# Minibinder replacements at the surface of a ubiquinone-binding protein

The target is a ubiquinone-binding protein from a Gammaproteobacteria bacterium, or possibly one domain of that protein. Its site comprises a strand available for backbone pairing, an adjacent leucine-rich patch and a flanking helix.

Target sequence: MPQINRSALMPFSQKDIFNLVNDVEAYPDFLPWCSSAKVLEKTCDQVLAKLTLKKVGVSYELVTRNRLSPFNLIDIEFVEGPLQSLKGVWLFTELGDLGCKVEMSLSFELKKRFIDKAMGTLLENAAEDMVSLFSARAASVLTEL

Starting minibinder, 66 residues: MKSIRIKEYPDYVDIILEPEEPDEEPEPEILLEVLRYARKNGLDLHVDYDSPPKNGKYTIKFKKRR

Predicted starting complex, target first:
Amino acid sequence: MPQINRSALMPFSQKDIFNLVNDVEAYPDFLPWCSSAKVLEKTCDQVLAKLTLKKVGVSYELVTRNRLSPFNLIDIEFVEGPLQSLKGVWLFTELGDLGCKVEMSLSFELKKRFIDKAMGTLLENAAEDMVSLFSARAASVLTEL
Amino acid sequence: MKSIRIKEYPDYVDIILEPEEPDEEPEPEILLEVLRYARKNGLDLHVDYDSPPKNGKYTIKFKKRR
């Protein structure tokens, strides 16, 4: 039920933003809550990745499978981690030759038996900041339209 | 689209979109026109906004360039 939604307009092409988001191994370079990211398996339409998320003194490992629909959609599926479930979607909509609408939605459910509030807060904060952090990254590494 | 309002402040410009139906997403054509306005007026085009809308309106806040 609880779902975090963020939207942005970015003056970059749909393809460039899609490729930026799909470059999972670069996440530790600019996402402060991500200490490592490793692609375990990659095909033309899927990326299986292990992310290490960090909060002061505590780290968590999360395995996700991204299903790719270039260059307009990335579906994020939960595979393994300290959660009951996680679902995410990135949507990219080209806005003429001026930019791209970027939408991100994320929802997750903590395990009923042993609720880890620190993990929940970490994921919530990460989801709320994610689009802004990608916008800042795009500004530093991409060429504006 | 029911209305588009522009409110200018010293450091930013709010573009307020009111859709015909509650929770209707702005069409890409409308957002393109918003970006055209922002580009023409020298605004910073890196902007995020909340979805779903608040009180039936989307407020897109463009910072003025320094």

Initially, V47 and Y49 in binder strand 3 form backbone hydrogen bonds with target L9 and S7, while binder helix 1 covers target L9, L95 and L98. All structures and binding effects are model predictions, so experiments might show otherwise. Each design makes one replacement in the parent sequence, meaning the best design up to that point.

## The binder sheet and its adjoining loop

Given T59V, the variant is expected to surpass the parent sequence in binding the target. Position 59 lies in binder strand 4, where neither threonine nor valine keeps a steady target contact. Elsewhere, binder Y49 gains contact with target A8, and binder D48 loses a hydrogen bond to target S132. Valine favors strand conformations, so the benefit may come indirectly through the binder's sheet. T59V is carried forward.

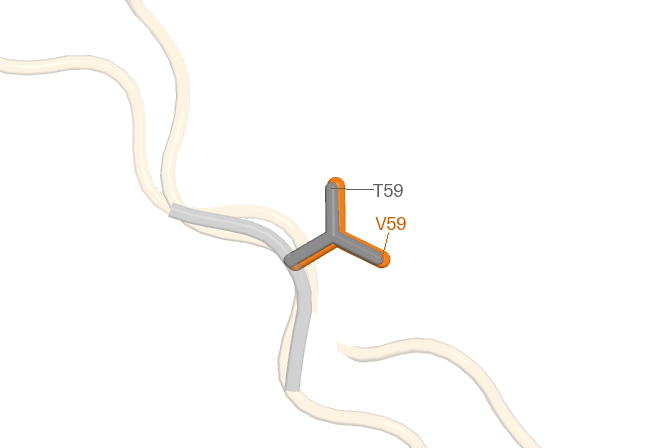
T59V, with the old side chain gray and the new one orange; target residues, blue in close-ups, are too distant to be drawn here. The close-ups each come from a single predicted structure, whose polar contacts are dashed; some don't hold up in repeat predictions, and the text doesn't count them.

The L45Q replacement is predicted to reduce affinity for the target. In the loop before binder strand 3, glutamine rests against target P11 as leucine does, and binder H46 gains a hydrogen bond to target E144. A polar amide is probably a poorer partner than leucine for the nonpolar proline ring.

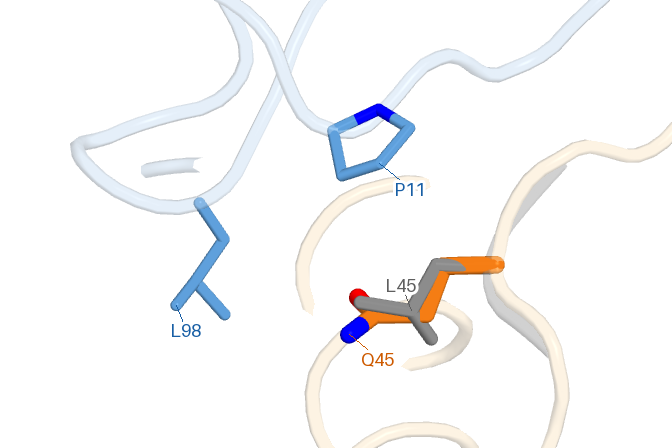
L45Q beside target P11 and L98.

With the parent sequence as the baseline, D48Y lowers computed affinity. The aspartate in binder strand 3 forms a salt bridge with target R6 and touches A8. Tyrosine retains A8 and reaches S132 and S135 on the target helix, hydrogen bonding to the latter. However, both position 48 and binder D50 lose their bridges to target R6, and the new contacts may not repay that combined loss.

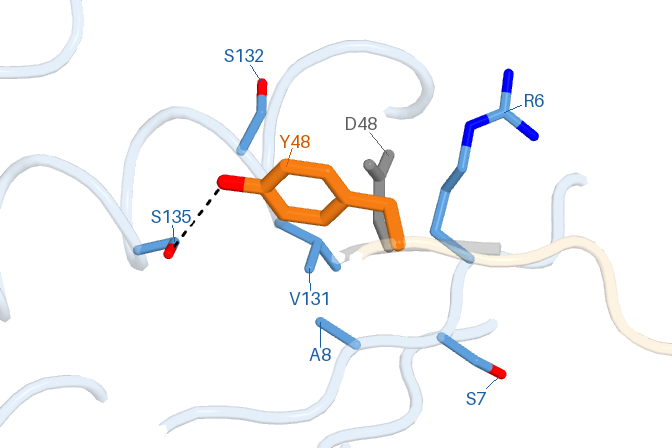
D48Y with target R6, A8, S132 and S135.

## The helix and strand around target L9

In binder helix 1, L32G weakens predicted binding. Leucine lies against target G96 and L98, whereas glycine only grazes target L95 and L98. Among other shifts, binder L35 loses contact with target L95. Removing the side chain probably leaves the hydrophobic patch less well covered, and glycine's flexibility may also loosen the helix.

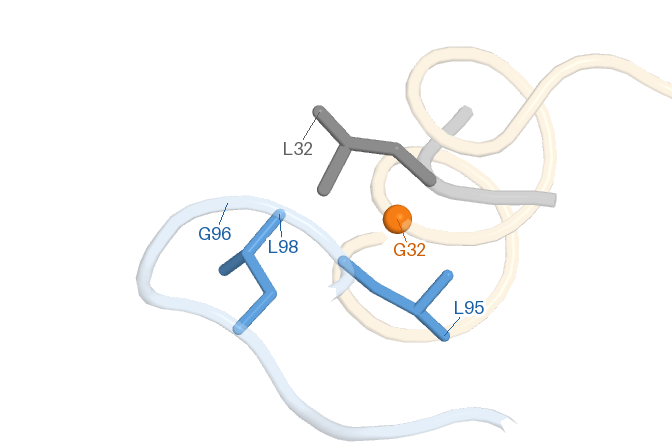
L32G near target L95, G96 and L98.

The L45F form of the binder is expected to grip the target less tightly. Phenylalanine preserves the loop's contact with target P11, but the neighboring strand rearranges. Binder D48 and Y49 both leave target A8, and D48 loses its bridge to target R6, although they gain hydrogen bonds to target S132 and K101, respectively. Hydrophobicity alone thus seems insufficient at position 45, where the larger ring may disturb how the strand sits.

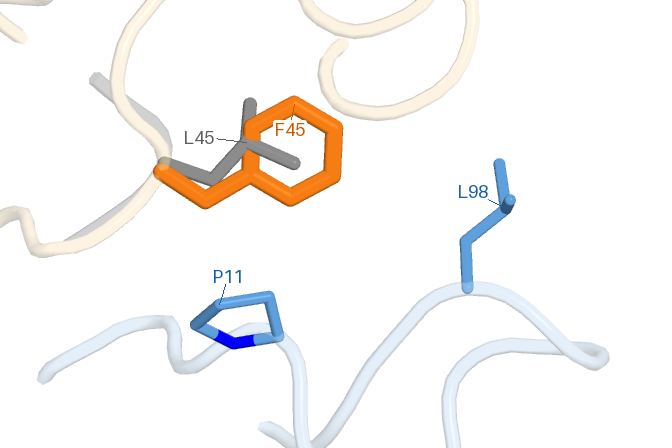
L45F beside target P11 and L98.

Given Y49H, the variant is expected to fall short of the parent sequence in binding. Histidine keeps this strand position's backbone pairing with target S7 and its contacts with target A8 and L9, and adds hydrogen bonding to S7. Yet binder V47 no longer packs against target L9, and binder D48 loses target R6 and A8. The smaller, more polar ring may support the rest of the strand less well than tyrosine.

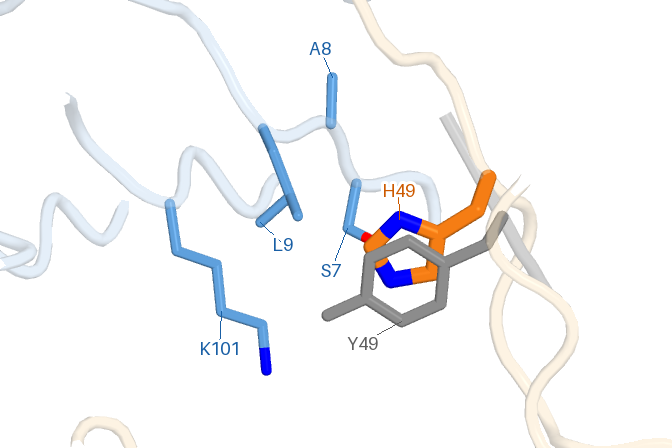
Y49H with target S7, A8, L9 and K101.

The L35F replacement sharply reduces predicted affinity. From binder helix 1, either side chain reaches target L9, L95 and L98, so the difference appears to lie elsewhere. Although some new contacts form, binder L45 separates from target P11, and binder H46 from target P11 and F12. The added bulk plausibly shifts the binder and lifts this loop away.

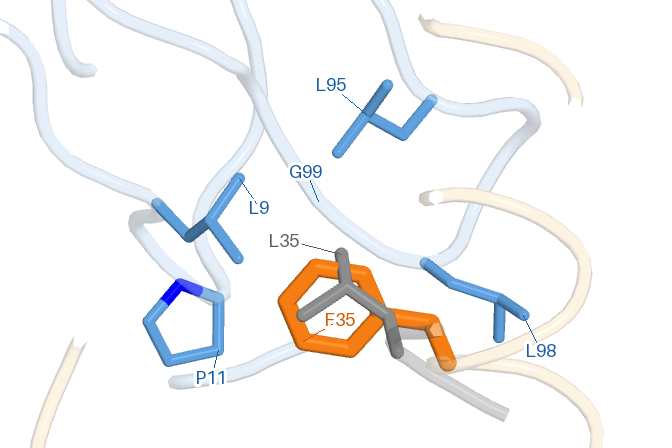
L35F among target L9, P11, L95 and L98.

## The loop and helix flanking the paired strand

Relative to the parent sequence, H46N greatly raises computed affinity. The histidine in this binder loop lies against target P11, F12 and A139. Asparagine keeps only P11 of these, but hydrogen bonds to both the backbone and the side chain of target S135. Its compact amide can donate and accept hydrogen bonds, which seems to suit the target helix better than the ring's broader contact. H46N joins T59V in the parent sequence.

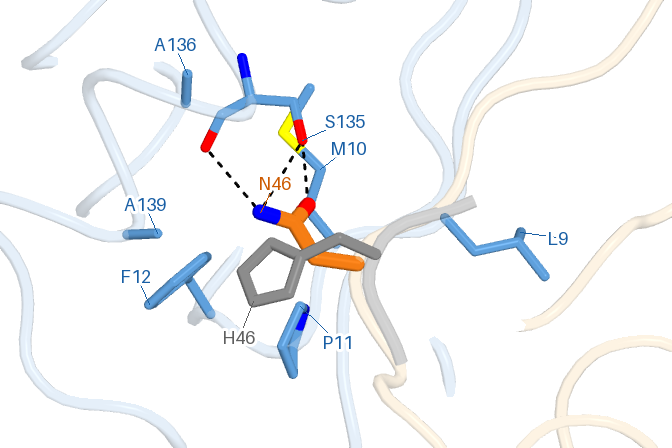
H46N with target P11, F12, S135 and A139.

In binder helix 1, L32Q weakens modelled binding. Glutamine touches target L95 in place of leucine's partners, G96 and L98. Binder R39 picks up target L98, while binder P28 loses target T93. Because glutamine generally suits helices, this result and L32G together suggest that leucine matters for its nonpolar fit to the patch.

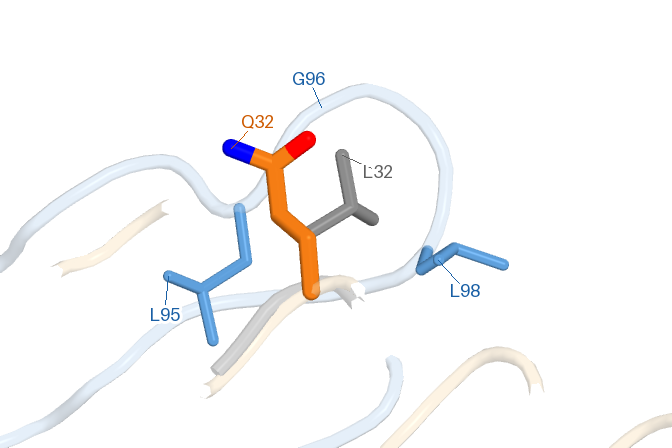
L32Q near target L95, G96 and L98.

The R36K form of the binder is predicted to grip the target about as tightly as the parent sequence. Both side chains extend from helix 1 to lie against target L98. Each offers a positive charge on a long aliphatic stem, which probably makes them interchangeable here. The parent sequence keeps R36.

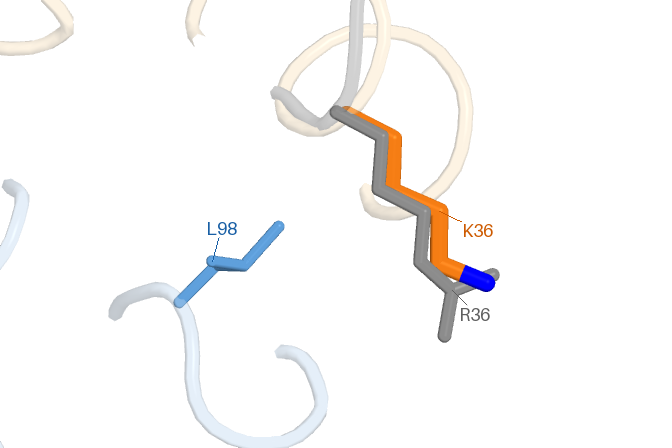
R36K beside target L98.

## The paired strand and the loops on either side

Given D50S, the variant is expected to fall far short of the parent sequence in binding. The aspartate, in the loop just after binder strand 3, forms a salt bridge with target R6. Serine is shorter and uncharged, and makes no lasting target contact. With no other contact changing, the missing charge pair is the likeliest explanation.

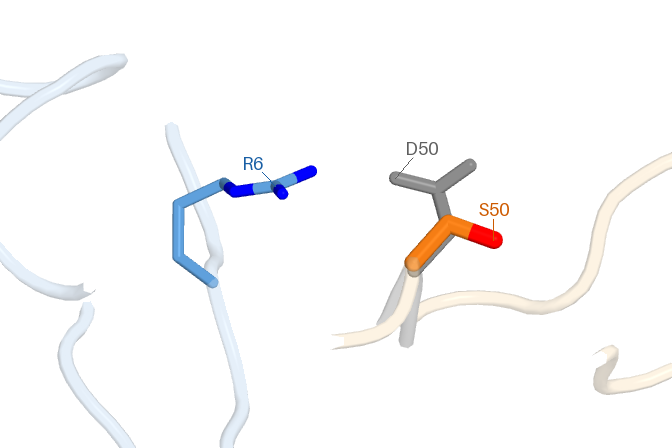
D50S with target R6.

The Y49N replacement greatly reduces predicted affinity. Tyrosine pairs through its backbone with target S7 and lies across target S7, A8 and L9, whereas asparagine merely brushes S7. Binder L31 and L35 also lose target L9, and binder D48 loses target A8. Taken with the milder setback from histidine, this suggests that a large aromatic ring helps seat both strand and helix.

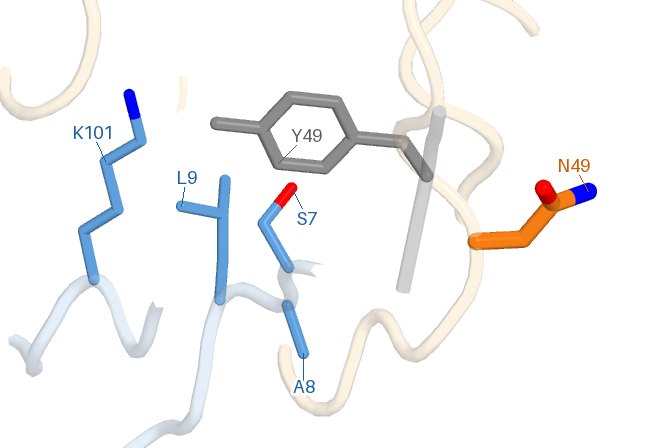
Y49N with target S7, A8, L9 and K101.

With the parent sequence as the reference, D48S keeps computed affinity near baseline. Serine holds this strand position's contact with target A8 but gives up the salt bridge to target R6. That bridge therefore appears dispensable, unlike the one from binder D50, whose loss may help explain the D48Y result. D48S is not carried forward.

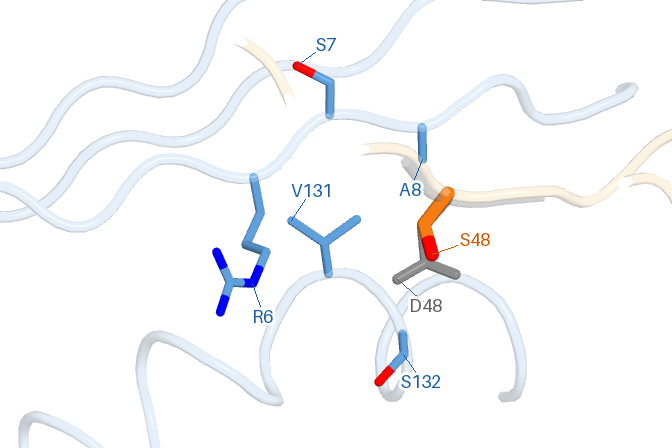
D48S with target R6, A8, V131 and S132.

In binder strand 3, V47W severely weakens predicted binding. Valine both nestles against target L9 and pairs with its backbone. Tryptophan loses that hydrogen bond and makes only glancing contact with target A8 and L9. The indole is probably too large for the space and prevents the two strands from closing together.

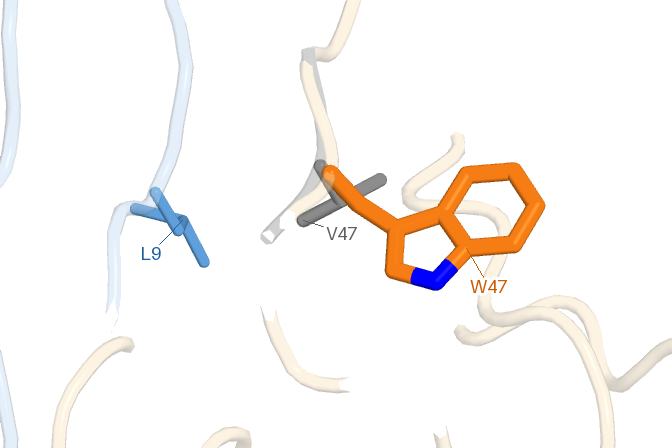
V47W beside target L9.

The K54S form of the binder is expected to hold the target about as tightly as the parent sequence. Neither residue engages the target persistently from this loop between binder strands 3 and 4. The change in length and charge seems to matter little there, and K54 is retained.

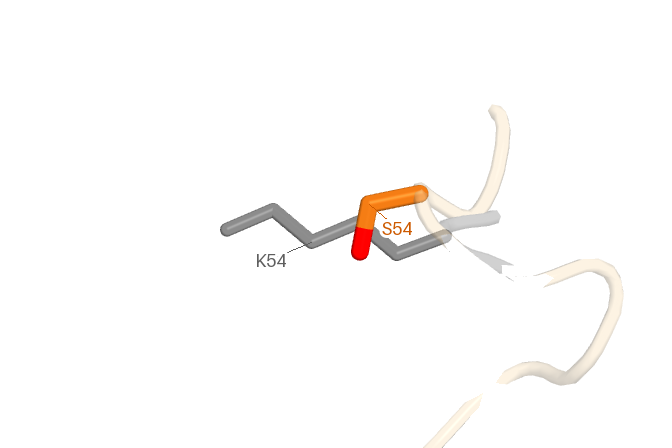
K54S, with no target residue near enough to be drawn.

Given L45V, the variant is expected to bind less well than the parent sequence. Valine still meets target P11 from the binder loop, and binder L32 and R39 gain contacts with target L95 and L98, respectively. An approach between the like charges of binder D44 and target E144 also disappears. These contacts do not explain the decline, although the results with glutamine, phenylalanine and valine together suggest a preference for leucine's size and shape.

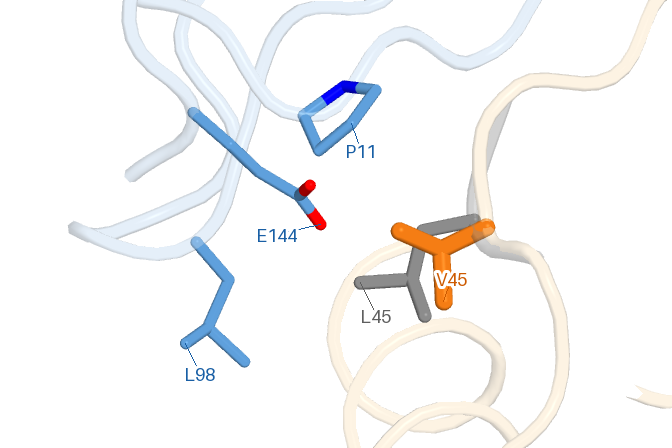
L45V with target P11, L98 and E144.

The D48E replacement enhances predicted affinity for the target. Aspartate engages target R6 and A8, whereas glutamate, longer by a methylene group, reaches from binder strand 3 to the target helix. There it lies against V131 and S132 and hydrogen bonds to both the backbone and the side chain of S132. Tyrosine also reaches this helix, so the gain probably depends on doing so with a slim, flexible side chain that leaves neighboring contacts undisturbed. D48E is carried forward.

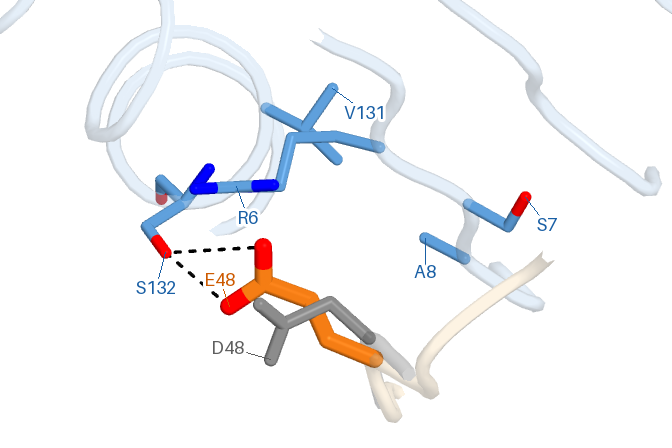
D48E with target R6, A8, V131 and S132.

## The assembled interface

The best design is T59V+H46N+D48E. It is predicted to bind far better than the starting minibinder, and its interface is modelled with confidence.

Final sequence: MKSIRIKEYPDYVDIILEPEEPDEEPEPEILLEVLRYARKNGLDLNVEYDSPPKNGKYVIKFKKRR

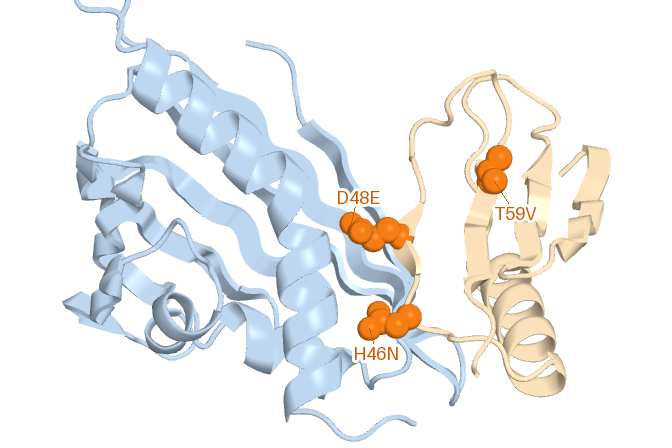
The whole final complex, with the target pale blue, the binder pale orange and the side chains of T59V+H46N+D48E as orange spheres.

The predictions favor a binder strand paired with target S7 and L9, carrying a compact valine at position 47 and a large aromatic tyrosine at 49. Beside it, binder leucines at 32 and 35 cover the patch around target L95 and L98, and another at 45 meets target P11. Toward the target helix, they favor hydrogen-bonding side chains of suitable reach: asparagine at binder position 46 for target S135, and glutamate at 48 for target S132. Valine at binder position 59 appears to help indirectly. Aspartate is strongly preferred to serine at binder position 50, apparently for pairing with target R6, although that bridge is not a steady feature of the final model.

Lysine at binder position 36 and serine at 48 or 54 are tolerated without predicted gain. The predictions disfavor aromatic bulk at binder positions 35, 45, 47 and 48, smaller or more polar residues at 32, 45 and 49, and loss of the negative charge at 50.